Engineer: The target is a recombinase, with this sequence: MAYEKLVTSVDDLHEISGYAHDHFEQGGGPLKVRITNSGKRSLSQNSLMWKWLTEIAEQTKEKGYGSYDSEDMHEYFKDKFCTDKALTIGKTTIQVKSTKKLDKGEMTFYMNQIHQWAVNAGFRLSMPEDSEYMKLMQSQNM

The starting nanobody, numbered sequentially along its chain, is: QVQLVESGGGLVQAGGSLRLSCAASGSTDTIFDRGWYRQAPGKQRELVAAIRVSGRTNYADSVKGRFTLSRDNAKNTVYLQMNSLKPEDTAVYYCNVNQGEEYWGQGTQVTVSS

Folding the sequences together gives this model.
Amino acid sequence: MAYEKLVTSVDDLHEISGYAHDHFEQGGGPLKVRITNSGKRSLSQNSLMWKWLTEIAEQTKEKGYGSYDSEDMHEYFKDKFCTDKALTIGKTTIQVKSTKKLDKGEMTFYMNQIHQWAVNAGFRLSMPEDSEYMKLMQSQNM
Amino acid sequence: QVQLVESGGGLVQAGGSLRLSCAASGSTDTIFDRGWYRQAPGKQRELVAAIRVSGRTNYADSVKGRFTLSRDNAKNTVYLQMNSLKPEDTAVYYCNVNQGEEYWGQGTQVTVSS
Repeated sequence: MAYEKLVTSVDDLHEISGYAHDHFEQGGGPLKVRITNSGKRSLSQNSLMWKWLTEIAEQTKEKGYGSYDSEDMHEYFKDKFCTDKALTIGKTTIQVKSTKKLDKGEMTFYMNQIHQWAVNAGFRLSMPEDSEYMKLMQSQNM
Repeated sequence: QVQLVESGGGLVQAGGSLRLSCAASGSTDTIFDRGWYRQAPGKQRELVAAIRVSGRTNYADSVKGRFTLSRDNAKNTVYLQMNSLKPEDTAVYYCNVNQGEEYWGQGTQVTVSS
């Protein structure tokens, strides 16, 4: 079984050492440790975000707010919650909002804000227990 | 229960500029589409500019190229930058949201002198 841990802060390193300690206490053999950059974001975060945008769009119609689609909601939430990123075009640097430029930690914070918005506004979102978003939230609240 | 407060109106000479703001408070989580309207004395209220949930804008022909609508959803505020103002732009300017019910601000007076 491969152990994987998303490291979002230096404090997460203690969990890795705890795993290694328990492994050797149980008589385990040598471990191979791989540390890589997590990339910009995982597909499971992106897939859940788009599922939420679709769920929200459907509920705006049900609630009588308007007839919007997931792309409309994507633009709305980016303007509301997405942090600016610098984009250089030739000599010019502009500030843009793009979820494709968020790393996994930034994407989690963005999705937290959408989730809190949904709770406050009375929208229902799917919360699959095995999604990367839910696993990250659970590990951070421990 | 949305409250809208316009600001930034005033007296300006022709050719001048003003920037109007409309801040929303109350039940703001579901404010998606927003607009600016104006009403001159003895005239019907007319649309000036609108911004859709997607961020797309549209303008009345009489203001296209001179007025720019922008938004800040984090602050629940929209802005109307009015450049190259003309005496015919004199009116009370109202911001509006429609989320099944219409909500209007109290209006801000814009007066453009020749």

Analyst: All structures and binding outcomes here are computed predictions, not experimental measurements.

Engineer: In round one, is the binder's Phe32→Leu variant worth synthesizing for tighter binding?

Analyst: No, it is predicted to bind far worse. Phe32, in CDR1, nestles among the target's Thr60, Tyr65, Tyr68, Met73, Tyr76 and Trp117. With leucine, no reliable binding arrangement emerges, perhaps because it fills this aromatic patch poorly from that position.

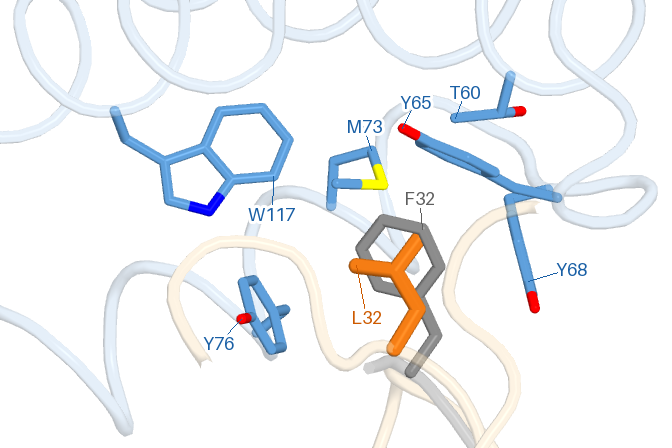
Phe32→Leu is shown with the old side chain gray, the new one orange, and target Thr60, Tyr65, Tyr68, Met73, Tyr76 and Trp117 blue. Each close-up shows one of several predicted models, with close polar atoms joined by dashes; the discussion ignores those that don't recur across predictions.

Engineer: Is Asp29→Trp with Phe32→Ile favourable or unfavourable?

Analyst: Strongly unfavourable in the prediction. Asp29 rests against target Trp117 and has backbone hydrogen bonds with it and Tyr76. Replacing it along with the Phe32 ring leaves the binder's placement uncertain, and either change could be responsible.

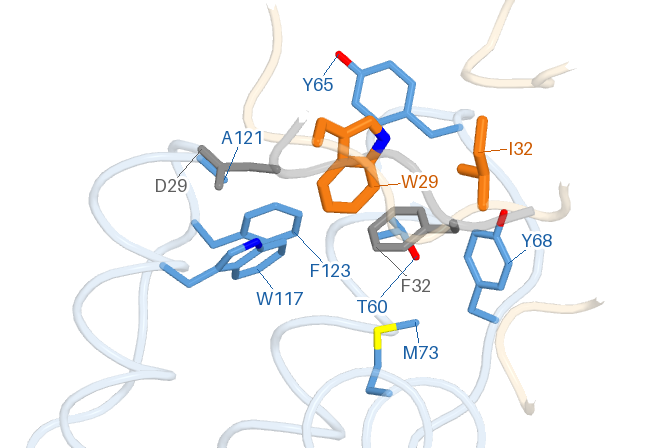
Asp29→Trp and Phe32→Ile appear with target residues including Tyr65, Tyr68 and Trp117.

Engineer: I'm thinking about Thr30→Met. Worth it?

Analyst: Probably, yes. A gain in binding is predicted, making this the current lead. Both side chains contact target Tyr65, but the surrounding CDR1 contacts shift. Binder Ile31 now lies against the target's Met73, Tyr76 and Trp117. Meanwhile, binder Asp29 and Ile31 lose their backbone hydrogen bonds to target Tyr76, and Phe32 leaves target Thr60. Better burial of Ile31 may outweigh those losses.

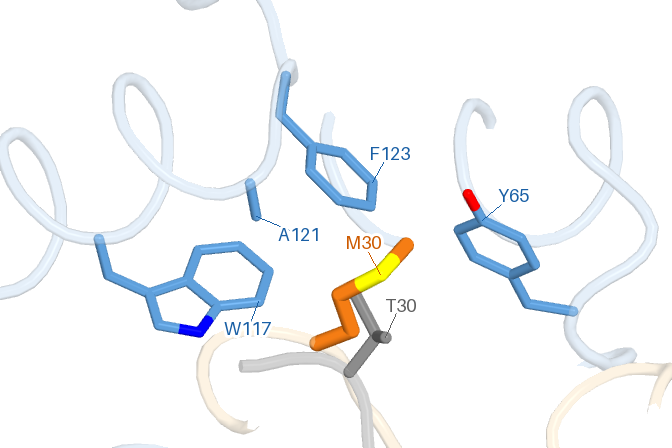
Thr30→Met appears with target Tyr65, Trp117, Ala121 and Phe123.

Engineer: Is Ser54→Ile likely to harm binding?

Analyst: Yes, severe harm is predicted. Ser54, in CDR2, sits against target Asp72, and the variant cannot be placed with confidence. A branched, greasy side chain is plausibly a poor neighbour for that carboxylate.

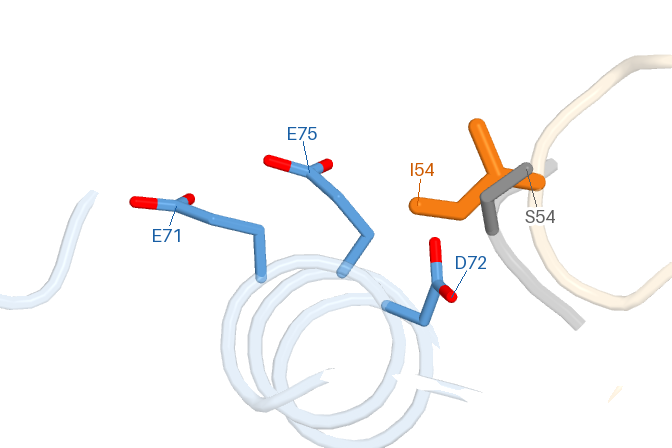
Ser54→Ile appears with target Glu71, Asp72 and Glu75.

Engineer: Is binding preserved with Met30→Leu?

Analyst: Yes, predicted binding is essentially preserved. Leucine keeps the contact with target Tyr65 and adds Ala121, suggesting that either hydrophobic side chain serves. The current lead keeps methionine.

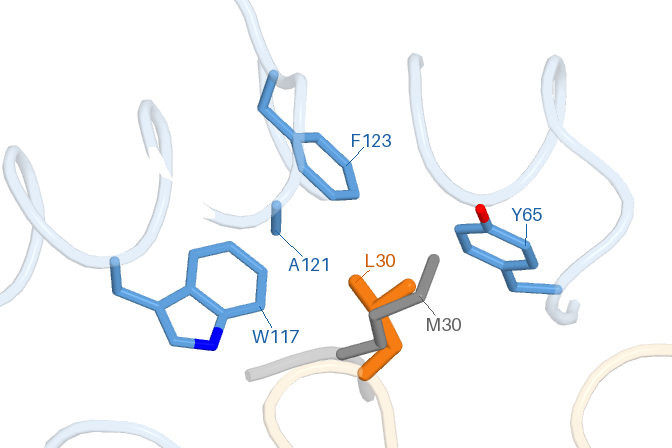
Met30→Leu appears with target Tyr65, Trp117, Ala121 and Phe123.

Engineer: Predict the consequence of Met30→Tyr plus Ile31→Val for target engagement.

Analyst: Weaker engagement is expected. Tyrosine keeps the contact with target Tyr65, hydrogen-bonds to it and reaches Trp117 and Ala121, while binder Gly100 gains a backbone hydrogen bond with target Gly64. But where Ile31 meets the target's Tyr68, Met73, Tyr76 and Trp117, valine only grazes Tyr76. Binder Ser54 also leaves target Asp72. The lost packing may dominate, though neither change is tried alone.

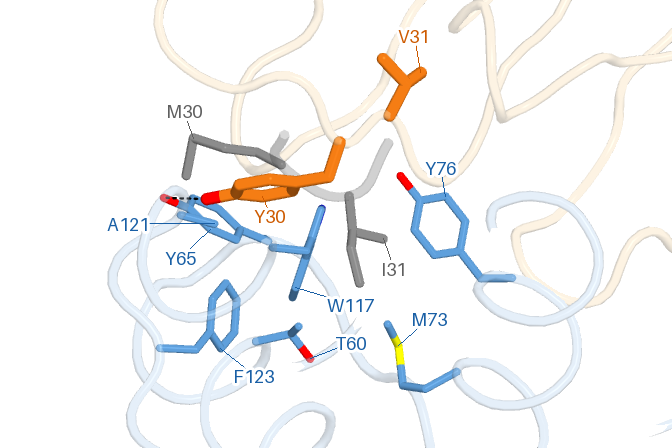
Met30→Tyr and Ile31→Val appear with target residues including Tyr65, Met73, Tyr76 and Trp117.

Engineer: Is Asp33→Asn with Gly100→Lys worth making for a tighter binder?

Analyst: No, modelled binding is far worse, with no dependable docking. In the current lead, Asp33 hydrogen-bonds to target Tyr68, and Gly100 in CDR3 brushes target Gly64 and Tyr65. A neutral amide might weaken that bond, or lysine might crowd the target loop.

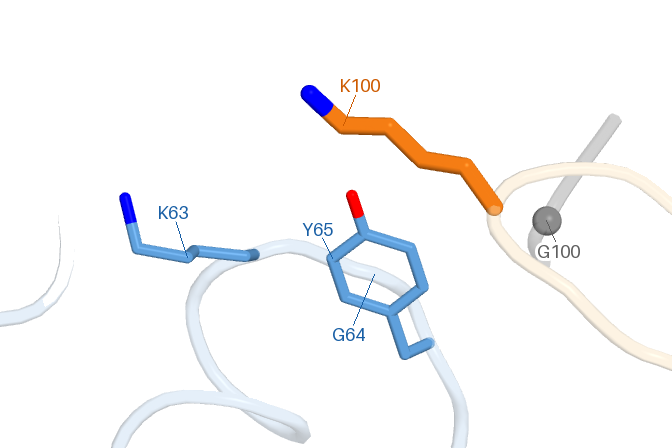
Gly100→Lys appears with target Lys63, Gly64 and Tyr65.

Engineer: Is Gly100→Tyr alone favourable or unfavourable?

Analyst: Unfavourable, by a large predicted margin. Glycine's light touch on target Gly64 and Tyr65 gives way to an unresolved complex. The position may need glycine's small size or backbone freedom.

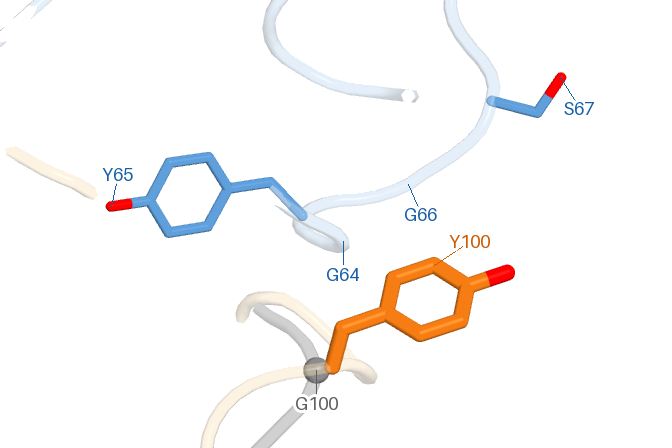
Gly100→Tyr appears with target Gly64, Tyr65, Gly66 and Ser67.

Engineer: For round nine, how about Arg52→Thr with Ser54→Gly? Worth it?

Analyst: Probably, yes. Predicted binding improves, and both changes enter the current lead. Neither arginine nor threonine at binder position 52 makes a lasting target contact, and Gly54 only skims target Asp72 and Glu75, where serine leaned on Asp72. However, binder Arg56 gains a salt bridge to that aspartate. Trimming CDR2 may give it access, but the credit belongs to the pair.

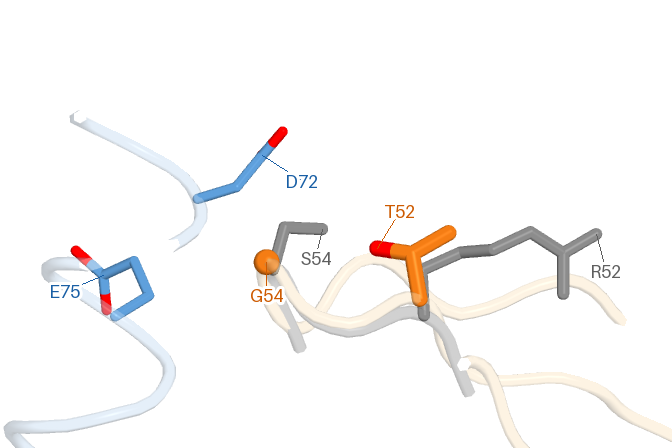
Arg52→Thr and Ser54→Gly appear with target Asp72 and Glu75.

Engineer: Is Ile31→Asn likely to be harmful?

Analyst: Yes, a large loss of binding is predicted. Isoleucine's packing against target Tyr68, Met73, Tyr76 and Trp117 shrinks to a faint touch on Tyr76, and binder Asn73 loses its hydrogen bond to that tyrosine's backbone. Binder Met30 picks up target Trp117 and Phe123, and Phe32 regains target Thr60, without making up the difference. A polar amide probably suits this hydrophobic patch poorly.

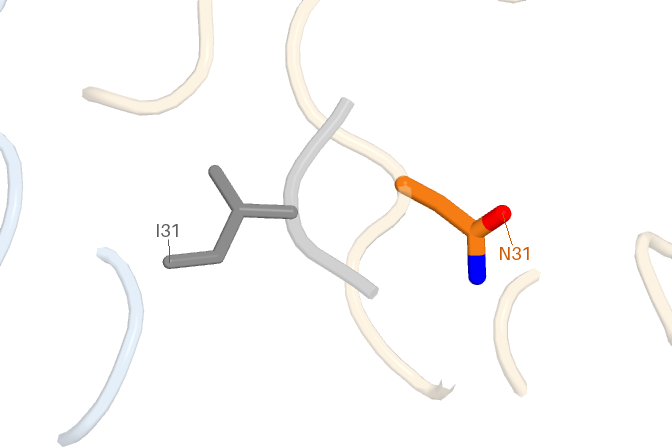
Ile31→Asn is shown with the old binder laid onto the new pose.

Engineer: Is binding preserved with Phe32→Ala?

Analyst: Preserved and improved, by prediction, so Ala32 joins the current lead. By now Phe32 merely brushes target Tyr68, as does alanine. Ile31 appears to have taken over the ring's role, which could explain the contrast with round one. Binder Asp29 gains contact with target Ala121, while the binder's own Asp72 approaches the like-charged target Asp79. These contacts do not clearly explain the gain.

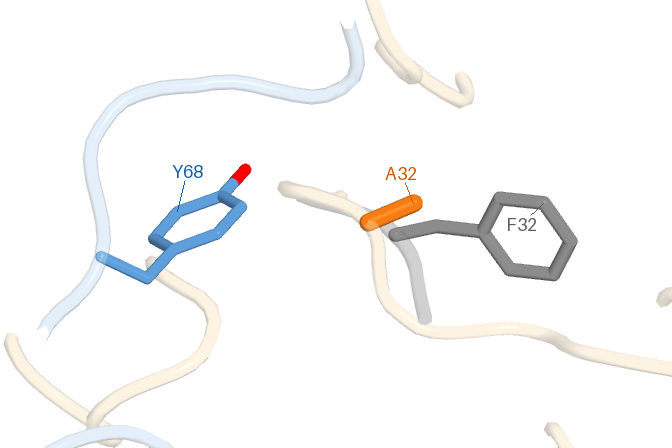
Phe32→Ala appears with target Tyr68.

Engineer: What do you predict for target engagement with Ile31→Ser?

Analyst: Much weaker engagement is expected. Ile31 now contacts the target's Thr60, Tyr68, Met73, Tyr76 and Trp117, whereas serine yields no convincing complex. It is probably too small and polar to anchor the loop.

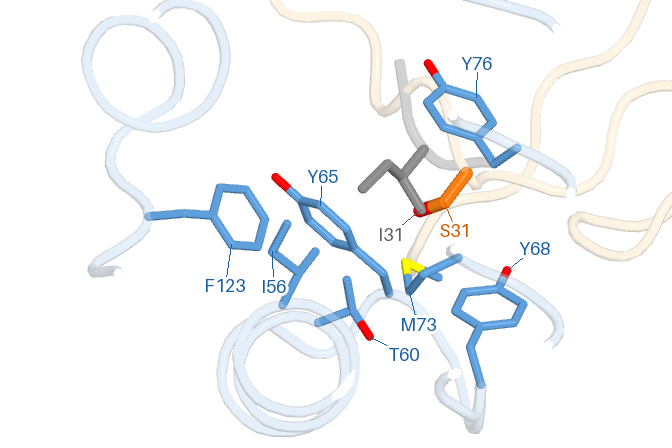
Ile31→Ser is laid onto the earlier design's pose, with target residues including Thr60, Tyr68, Met73 and Tyr76.

Engineer: Would Val53→Arg with Asn98→Phe be worth synthesizing for tighter binding?

Analyst: No, computed binding is far worse, and the docking becomes uncertain. Val53 in CDR2 fits against target Tyr68, Asp72 and Tyr76, while Asn98 in CDR3 hardly reaches target Tyr65 and Tyr68. Arginine may be too long for valine's niche despite the nearby acid, though phenylalanine could also contribute.

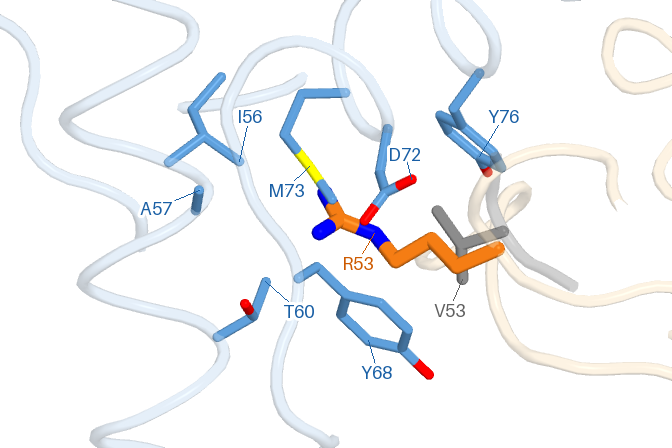
Val53→Arg is laid onto the earlier design's pose, with target residues including Tyr68, Asp72 and Tyr76.

Engineer: Is Asn98→Asp with Gly100→Pro favourable or unfavourable?

Analyst: Unfavourable for predicted binding. Asp98 loses asparagine's marginal contacts. Gly100 by now shares a backbone-to-backbone hydrogen bond with target Tyr65, whereas proline simply rests against that residue. Its rigidity or missing amide hydrogen may be the cause, but the two changes cannot be separated.

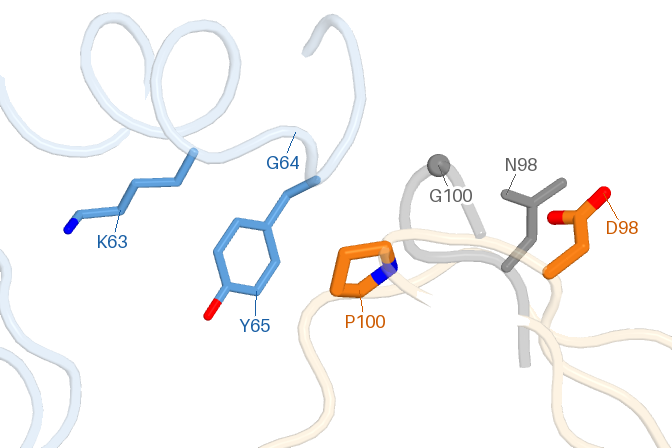
Asn98→Asp and Gly100→Pro appear with target Lys63, Gly64 and Tyr65.

Engineer: I'm considering Thr28→Trp. Worth it?

Analyst: Not for binding; little difference is expected, so Thr28 stays. This CDR1 threonine hydrogen-bonds to the backbone of target Asn120. Tryptophan instead lies against Asn120 and forms a backbone hydrogen bond with target Trp117, apparently an even trade.

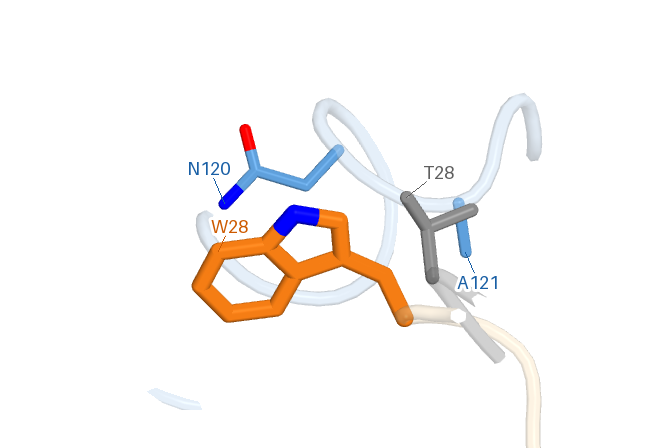
Thr28→Trp appears with target Asn120 and Ala121.

Engineer: Is Gly54→Asn with Asn98→Val likely to hurt binding?

Analyst: Yes, a steep drop is predicted. Asn54 turns glycine's faint contacts into a hydrogen bond to target Asp72 and packing against Glu75, while Val98 only grazes target Tyr65. But target Asp72 loses its salt bridge with binder Arg56 and its contact with Val53, and binder Asn73 loses its bond to the target's Tyr76 backbone. Asparagine may displace better partners, although valine's share is unknown.

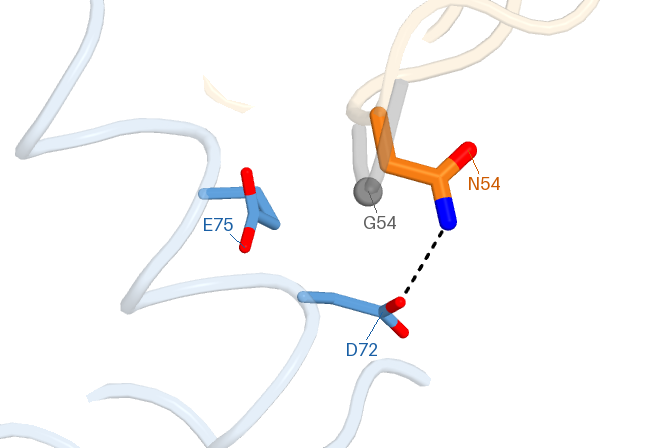
Gly54→Asn appears with target Asp72 and Glu75.

Engineer: Which design is best overall?

Analyst: The one carrying Thr30→Met, Phe32→Ala, Arg52→Thr and Ser54→Gly. It is predicted to bind far better than the start, with a confidently modelled interface.

Its sequence is: QVQLVESGGGLVQAGGSLRLSCAASGSTDMIADRGWYRQAPGKQRELVAAITVGGRTNYADSVKGRFTLSRDNAKNTVYLQMNSLKPEDTAVYYCNVNQGEEYWGQGTQVTVSS

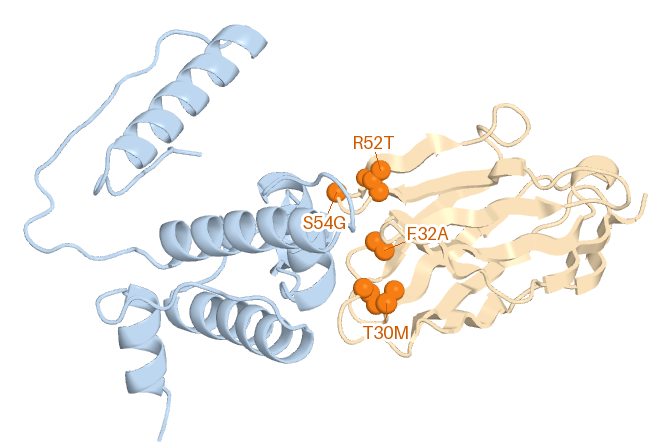
The final complex shows the target in pale blue and the binder in pale orange, with side chains that differ from the start as orange spheres.

Engineer: What does this target want from a binder?

Analyst: The predictions favour a hydrophobic anchor against the target's Thr60, Tyr68, Met73, Tyr76 and Trp117, supplied here by Ile31. On the binder, they prefer methionine or leucine at 30 and, once Ile31 is seated, a small alanine at 32. Compact Val53 extends the packing.

Around that core, the favoured design has salt bridges from binder Arg56 and framework Arg71 to target Asp72 and Asp79, respectively. Binder Asp29 and Asp33 hydrogen-bond to target Tyr65 and Tyr68, and framework Asn73 and Asn76 hold the target helix around Asp79 and Lys80, though no round changes the framework.

The predictions also favour glycine at binder positions 54 and 100. They argue against shrinking Ile31 or making it polar, and against adding bulk beside target Asp72 or the target's Gly64–Tyr65 loop. New contacts are not expected to help when they come at the cost of the anchor or the Arg56 salt bridge.